Substitutions in a minibinder against a PaaI family thioesterase

The target was a PaaI family thioesterase from Comamonadaceae.

Target sequence: MSASHSVPDSAALPGLSGPLPPFLQTVGMRNLVVADGQASIELDFDAAVHANGIGVAHGGVLCTLLDVVMGYAAYAWPANPGPIVTVNQNVQFINAMRGPVRVRGWVVNGGKSMVFCSAEVLDQADNSIAIGQGAFKKIALNRGGRFEINGVS

Starting binder sequence: SDKEYDKAKKEYKKLKKERHKEEREEFKKFFKENGYDSNDGSADDADDADDDDEEFEKKAQKAQAKLFAKQRKKYRKPYRKYAKALRKRERAN

Here is the predicted structure of the unmutated complex.
């Protein structure tokens, strides 16, 4: 029998063997790929959903895309796989997002407790739309598979 | 022009590879200089794991932010130049 307290492989990650988590579906993300401390996802621009007041993607959309791919990369990092929470993110908005984008996240380095990631949002011409960095903290699952944060449960 | 676009694209691709390499090397150096092994963790005893992780975590986050700020200064302008050159080329036709 499998160990009931362990997190299964990639098949247990939300969005790999089933539908993406609800928030990601609401944003319209698709084609999630996760391997070896890297992740990618795609988003088609939909002005009715994503546009800010001047007709380009809201900065929050870009922040969300960056957080998502970095989080999946950190979760699937072979050196220290497992659940994480976002500690912080920094973003540089470089060019306006006016169309479809590819988003890539990857682990840069880490240790037992922290994982540091970078990410980028790229348009169809490979222009950098935004770049990001994030810090993620490894968390432990309790006996019921529930998360424990800062010893509070 | 096509010449301006080609030059900007070539520079952008070169700098993008350089930025990714710089990140890997700077973090590797940071972990080594602060007495912590990289993700393989094999050579040290438990002193990085048993110390106040909060102090290391704060220091690492600050180093990450500092590197990111330096990269903005170095890479933002060429990244924007490539996008501008592409838009200019597309409007010319």
């Amino acid at each position: 029998m499998s160990a009931s307290h362990s997190v299964p492989d990639s098949a247990a990650l939300p969005g790999l063997s089933g539908p993406l988590p609800p928030f990601l579906q609401t944003v319209g993300m698709r084609n999630l790929v996760v391997a070896d401390g890297q992740a990618s996802i795609e988003l088609d621009f939909d002005a009715a959903v994503h546009a800010n007041g001047i007709g380009v993607a809201h900065g929050g959309v870009l922040c969300t895309l960056l957080d998502v791919v970095m989080g999946y990369a950190a979760y699937a990092w072979p050196a220290n796989p497992g659940p994480i929470v976002t500690v912080n993110q920094n973003v540089q908005f470089i060019n306006a997002m006016r169309g479809p984008v590819r988003v890539r996240g990857w682990v840069v380095n880490g240790g037992k407790s922290m994982v540091f990631c970078s990410a980028e949002v790229l348009d169809q011409a490979d222009n950098s739309i935004a770049i990001g960095q994030g810090a993620f903290k490894k968390i432990a699952l309790n006996r019921g598979g529930r998360f424990e944060i800062n010893g509070v449960s | 022009s096509d010449k301006e676009y080609d030059k900007a694209k070539k520079e952008y691709k070169k700098l993008k590879k350089e930025r990714h390499k710089e990140e890997r090397e700077e973090f590797k150096k940071f972990f080594k200089e602060n007495g912590y092994d990289s993700n393989d963790g094999s050579a040290d005893d438990a002193d990085d794991a048993d110390d106040d992780d909060e102090e290391f975590e704060k220091k690492a986050q600050k180093a990450q932010a500092k590197l990111f700020a330096k990269q903005r200064k170095k890479y933002r302008k060429p990244y924007r130049k490539y996008a501008k050159a592409l838009r200019k080329r597309e409007r010319a036709n």

All structures and binding outcomes described here were predicted by computation, and none came from an assay.

In trial 1, the N39E variant was predicted to bind about as well as the starting design, which remained the reference (the best design so far). N39 sat in a binder loop and only grazed target W77 and N109, and the glutamate found no lasting partner. The position probably lay too far out for an added negative charge to matter.

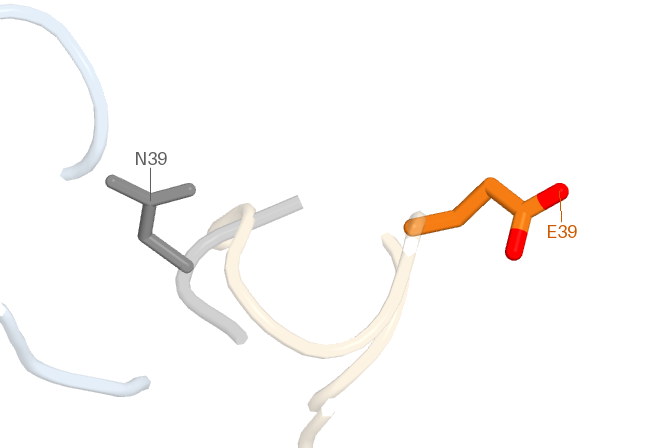
N39E with the old binder laid onto the new pose, the old side chain gray and the new one orange; target residues, blue in other close-ups, are too distant to appear. These views use one predicted model apiece and draw its polar contacts as dashes; the discussion ignores those that don't recur across predictions.

With F31M in trial 2, predicted binding suffered. F31, in the binder's first helix, had rested against target N109, G110 and F116, whereas methionine kept only N109. Both side chains are hydrophobic, but a flat ring probably covered the glycine backbone and the neighbouring aromatic ring better than a flexible chain could. Phenylalanine stayed.

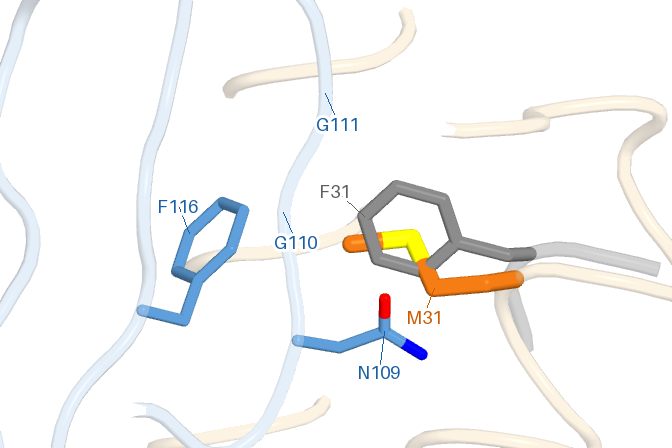
F31M beside target N109, G110, G111 and F116.

In trial 3, the effect of Q64I on computed affinity was strongly detrimental. From the binder's second helix, Q64 had packed against target F116 and Q133 and hydrogen-bonded to the backbone of G134. Isoleucine, whose side chain cannot form hydrogen bonds, retained only F116. Losses elsewhere included the salt bridge from binder K16 to target D126, so the cost may have extended beyond the missing amide. The substitution was dropped.

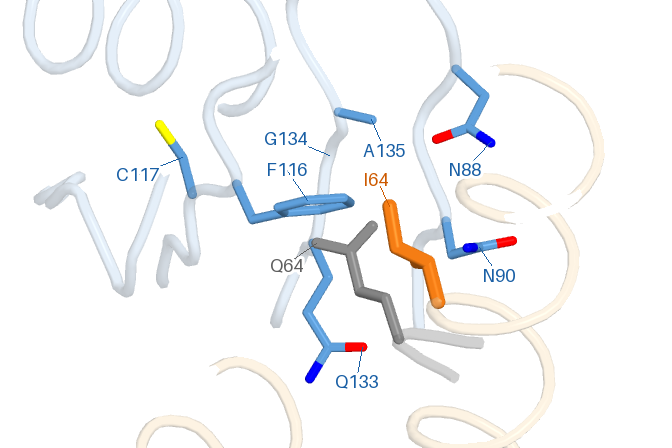
Q64I among target residues including N88, F116, Q133 and G134.

With Y79V included in trial 4, the binder was expected to outbind the reference. The second-helix tyrosine had lain against target I94 and S128; valine kept I94, and the pose shifted. Binder Y5 and K9 gained hydrogen bonds to target N127, and K9 also bonded to the backbone of target A125, while binder Y12 lost its contacts with target D126 and the S128 backbone. The smaller side chain may have let the helices settle more favorably. This variant became the reference.

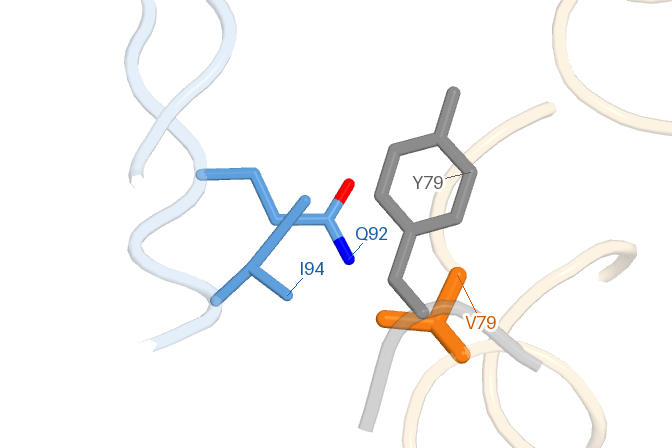
Y79V near target Q92 and I94, with the old binder laid onto the new pose.

Introduced into this binder in trial 5, E23R was a large setback for predicted binding. E23, in the first helix, had hydrogen-bonded to target S118. The arginine variant could not be placed reliably on the target, so its contacts were unknown. Replacing a negative hydrogen-bond acceptor with a longer, positive donor plausibly upset both fit and chemistry, and glutamate was retained.

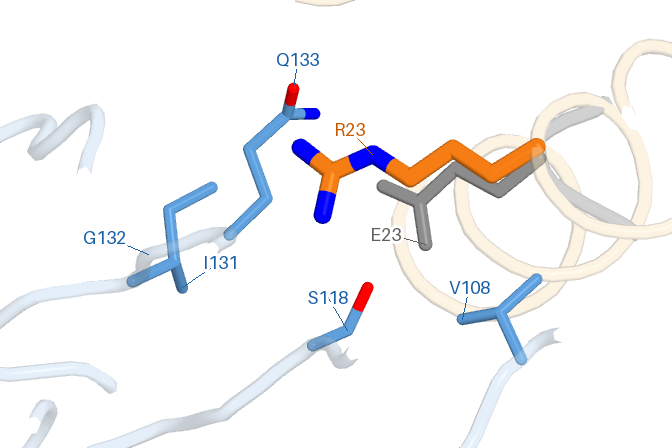
E23R laid onto the earlier design's pose, near target V108, S118, I131 and Q133.

Versus the reference, F31L in trial 6 bound worse in the prediction and was set aside. Leucine preserved the packing against target N109 and G110 but lost F116. Methionine had lost that same partner, which suggested that reaching the target's aromatic ring was an important part of what binder F31 supplied.

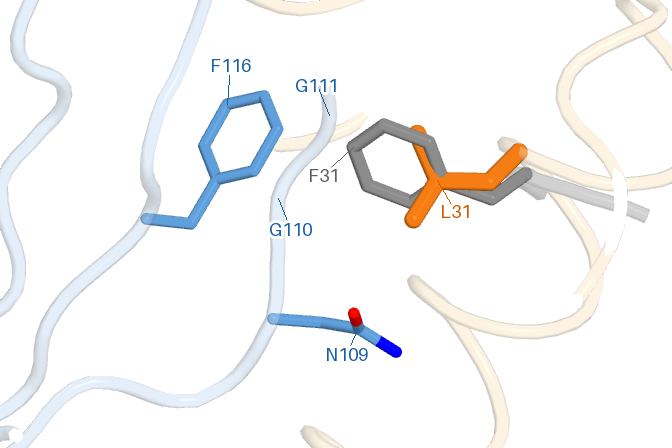
F31L beside target N109, G110, G111 and F116.

In trial 7, the Y82R variant was predicted to bind far worse. Y82, in the binder's second helix, had packed against target I94 and N127 while hydrogen-bonding to N127 and the S128 backbone. No trustworthy pose emerged with arginine. Tyrosine's pairing of a rigid ring with a hydroxyl probably suited this partly hydrophobic, partly polar patch better than a flexible, charged chain, and it was kept.

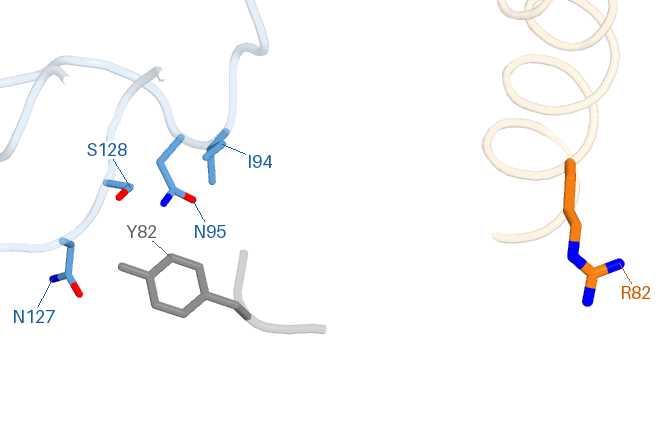
Y82R laid onto the earlier design's pose, near target I94, N95, N127 and S128.

With A83L in trial 8, modelled binding suffered. The small second-helix alanine had only brushed target I94 and N95, and leucine packed against both. The contacts did not explain the decline, although crowding was one possibility. More contact did not guarantee a better design, and alanine stayed.

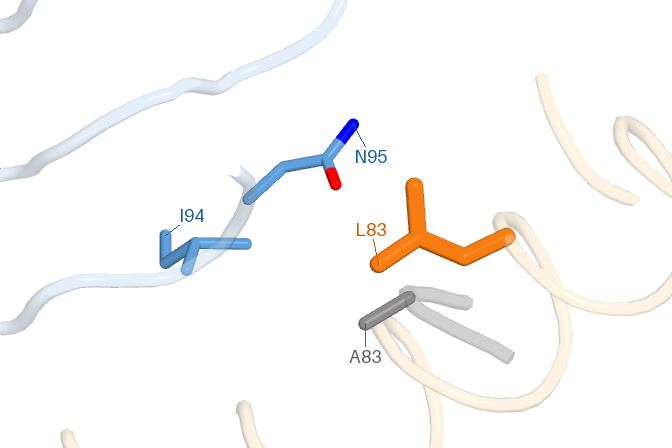
A83L next to target I94 and N95.

In trial 9, E57I had no appreciable effect on expected affinity. E57, in the binder's second helix, had packed against target M114 and K137 and formed a salt bridge with the lysine. Isoleucine kept the packing without the charge. Elsewhere, binder R24 and Y36 picked up target V108 and K112, respectively, while binder V79 lost target I94. Either the salt bridge contributed little, as is common near solvent, or the changes offset one another. The reference stood.

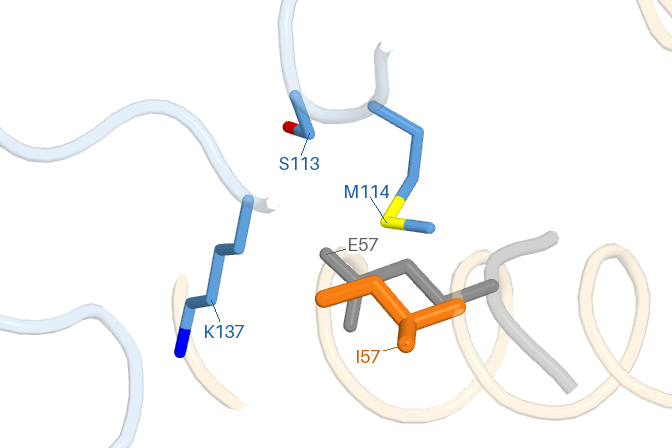
E57I alongside target S113, M114 and K137.

With L86Y included in trial 10, the binder was predicted to fall far short of the reference. Near the end of the second helix, leucine had fitted against target N95 and N127. Tyrosine met target A125 instead, the pose moved, and binder Y5 and K9 lost their hydrogen bonds to that target loop. The bulkier ring may have displaced this end of the binder, and contacts gained by binder E23 and Q64 apparently did not compensate. Leucine was retained.

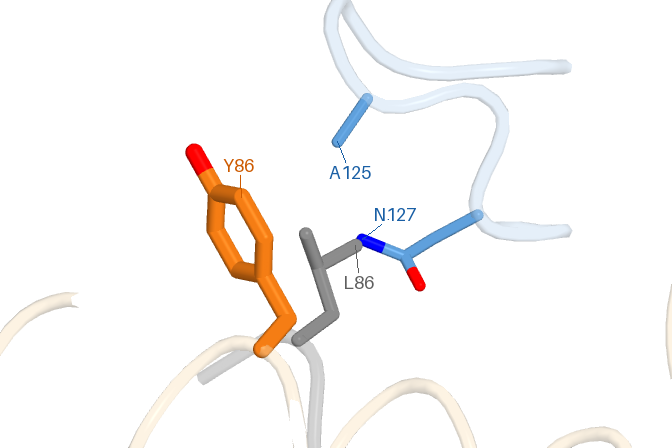
L86Y near target A125 and N127, with the old binder laid onto the new pose.

Introduced in trial 11, K9Y was a neutral change for predicted binding and was not carried forward. The first-helix lysine had hydrogen-bonded to target N127 and the A125 backbone, whereas tyrosine merely skimmed that loop. Binder E90 also came near the like-charged target D123. The lysine's bonds therefore seemed dispensable, making their loss alone an unlikely explanation for the previous trial.

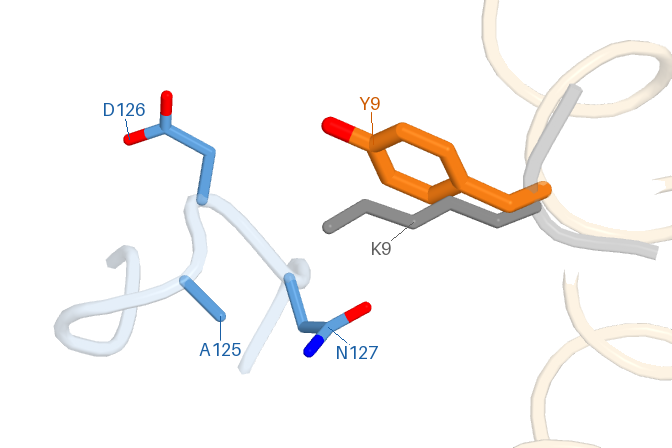
K9Y facing target A125, D126 and N127.

Versus the reference, V79I in trial 12 was computed to bind better. Isoleucine kept valine's contact with target I94 and also reached target Q92, although binder K9 lost its hydrogen bond to target N127. An extra carbon on a similarly branched side chain probably filled spare room without restoring the bulk of the original tyrosine. The design carrying I79 became the reference.

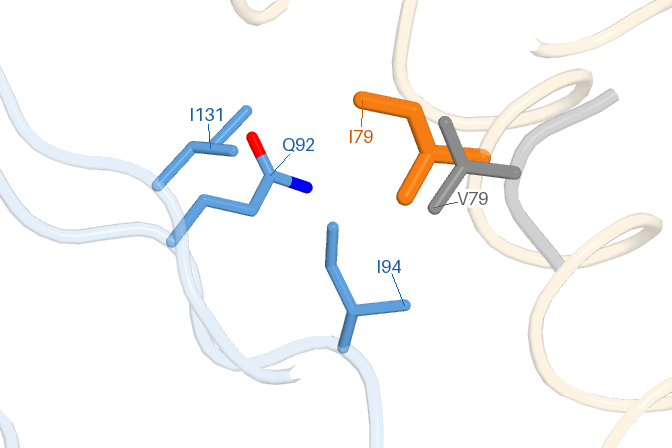
V79I with target Q92, I94 and I131.

In trial 13, the Q64V variant was predicted to bind worse. In this reference, binder Q64 hydrogen-bonded to target N88 and lay against F116. Valine kept only the F116 contact, while binder A60 gained packing against target M114. As with isoleucine earlier, the likely cost was the missing polar group, though both replacements also favor helices less than glutamine does. Glutamine stayed.

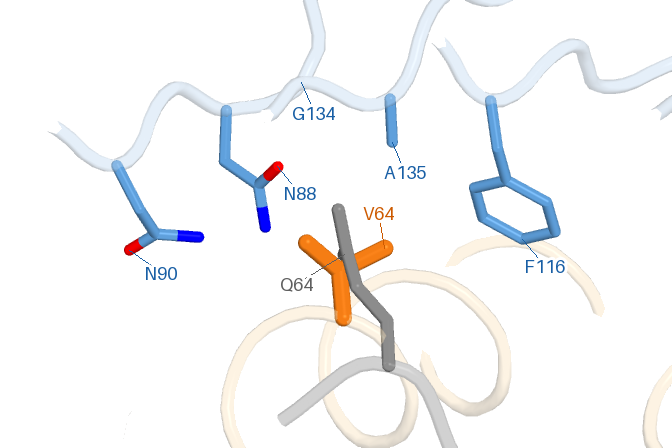
Q64V among target N88, N90, F116, G134 and A135.

With F27Y in trial 14, modelled binding was essentially unaffected. At this first-helix position, either ring rested against target V108 and F116. The added hydroxyl gained no target partner, so the shared aromatic ring probably did the work. The reference kept phenylalanine.

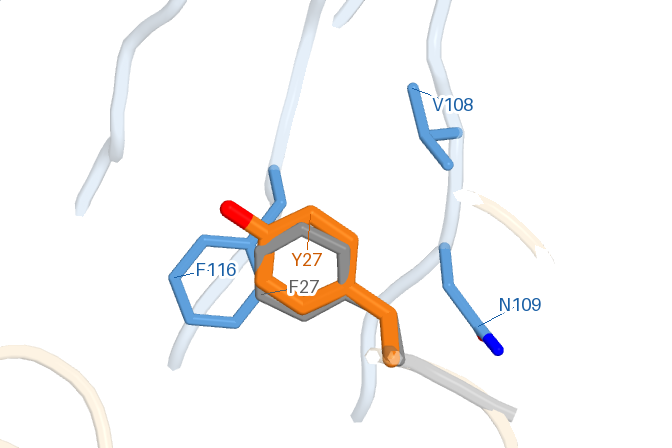
F27Y beside target V108, N109 and F116.

In trial 15, the effect of R72Q on predicted affinity was strongly detrimental. The second-helix arginine had made only glancing contact with target N90, while glutamine packed against target Q92 in a shifted pose. Binder R19 gained a salt bridge to target E120, but binder Y5, K9 and Y12 lost interactions with target N127, A125 and I94, respectively. The rearrangement may have caused the decline, though arginine's own contacts did not explain its importance. The substitution was rejected.

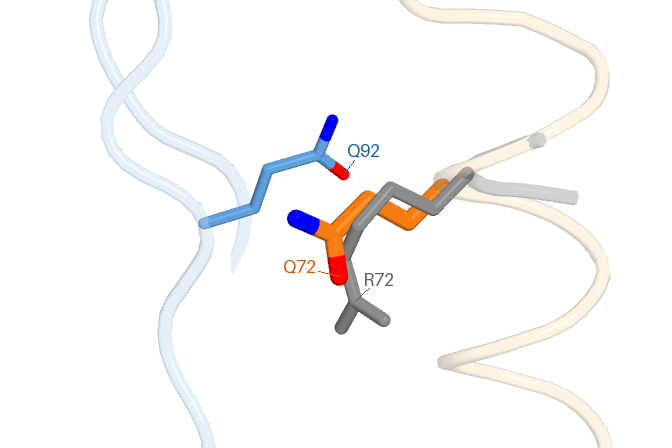
R72Q near target Q92, with the old binder laid onto the new pose.

The best design overall came from trial 12. It was predicted to bind better than the start and differed from it only by Y79I, reached by way of valine.

Final binder sequence: SDKEYDKAKKEYKKLKKERHKEEREEFKKFFKENGYDSNDGSADDADDADDDDEEFEKKAQKAQAKLFAKQRKKYRKPIRKYAKALRKRERAN

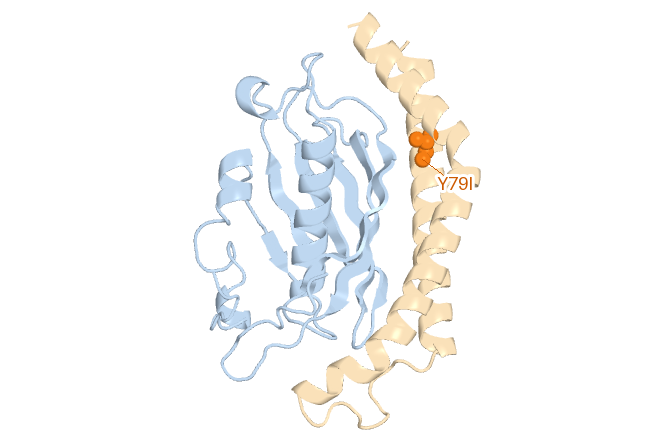
The final complex, with the target pale blue, the binder pale orange and the Y79I side chain as orange spheres.

Overall, the predictions favored two helices lying across the target's strands and adjoining loops. Around target V108 to F116, they favored aromatic binder residues: phenylalanine or tyrosine at 27, and phenylalanine over methionine or leucine at 31. Against the strands they also favored hydrogen-bonding groups, with binder E23 meeting target S118 and Q133, and binder Q64 meeting target N88. Around target I94 and N127, size and shape appeared decisive, and the preferred binder residues were isoleucine at 79, tyrosine at 82, alanine at 83 and leucine at 86.

Binder positions 9, 39 and 57 tolerated the substitutions tried. The predictions disfavored arginine at 23 or 82, branched hydrophobic residues at 64, the larger side chains tried at 83 and 86, and glutamine in place of arginine at 72, however slight that arginine's contact with the target appeared.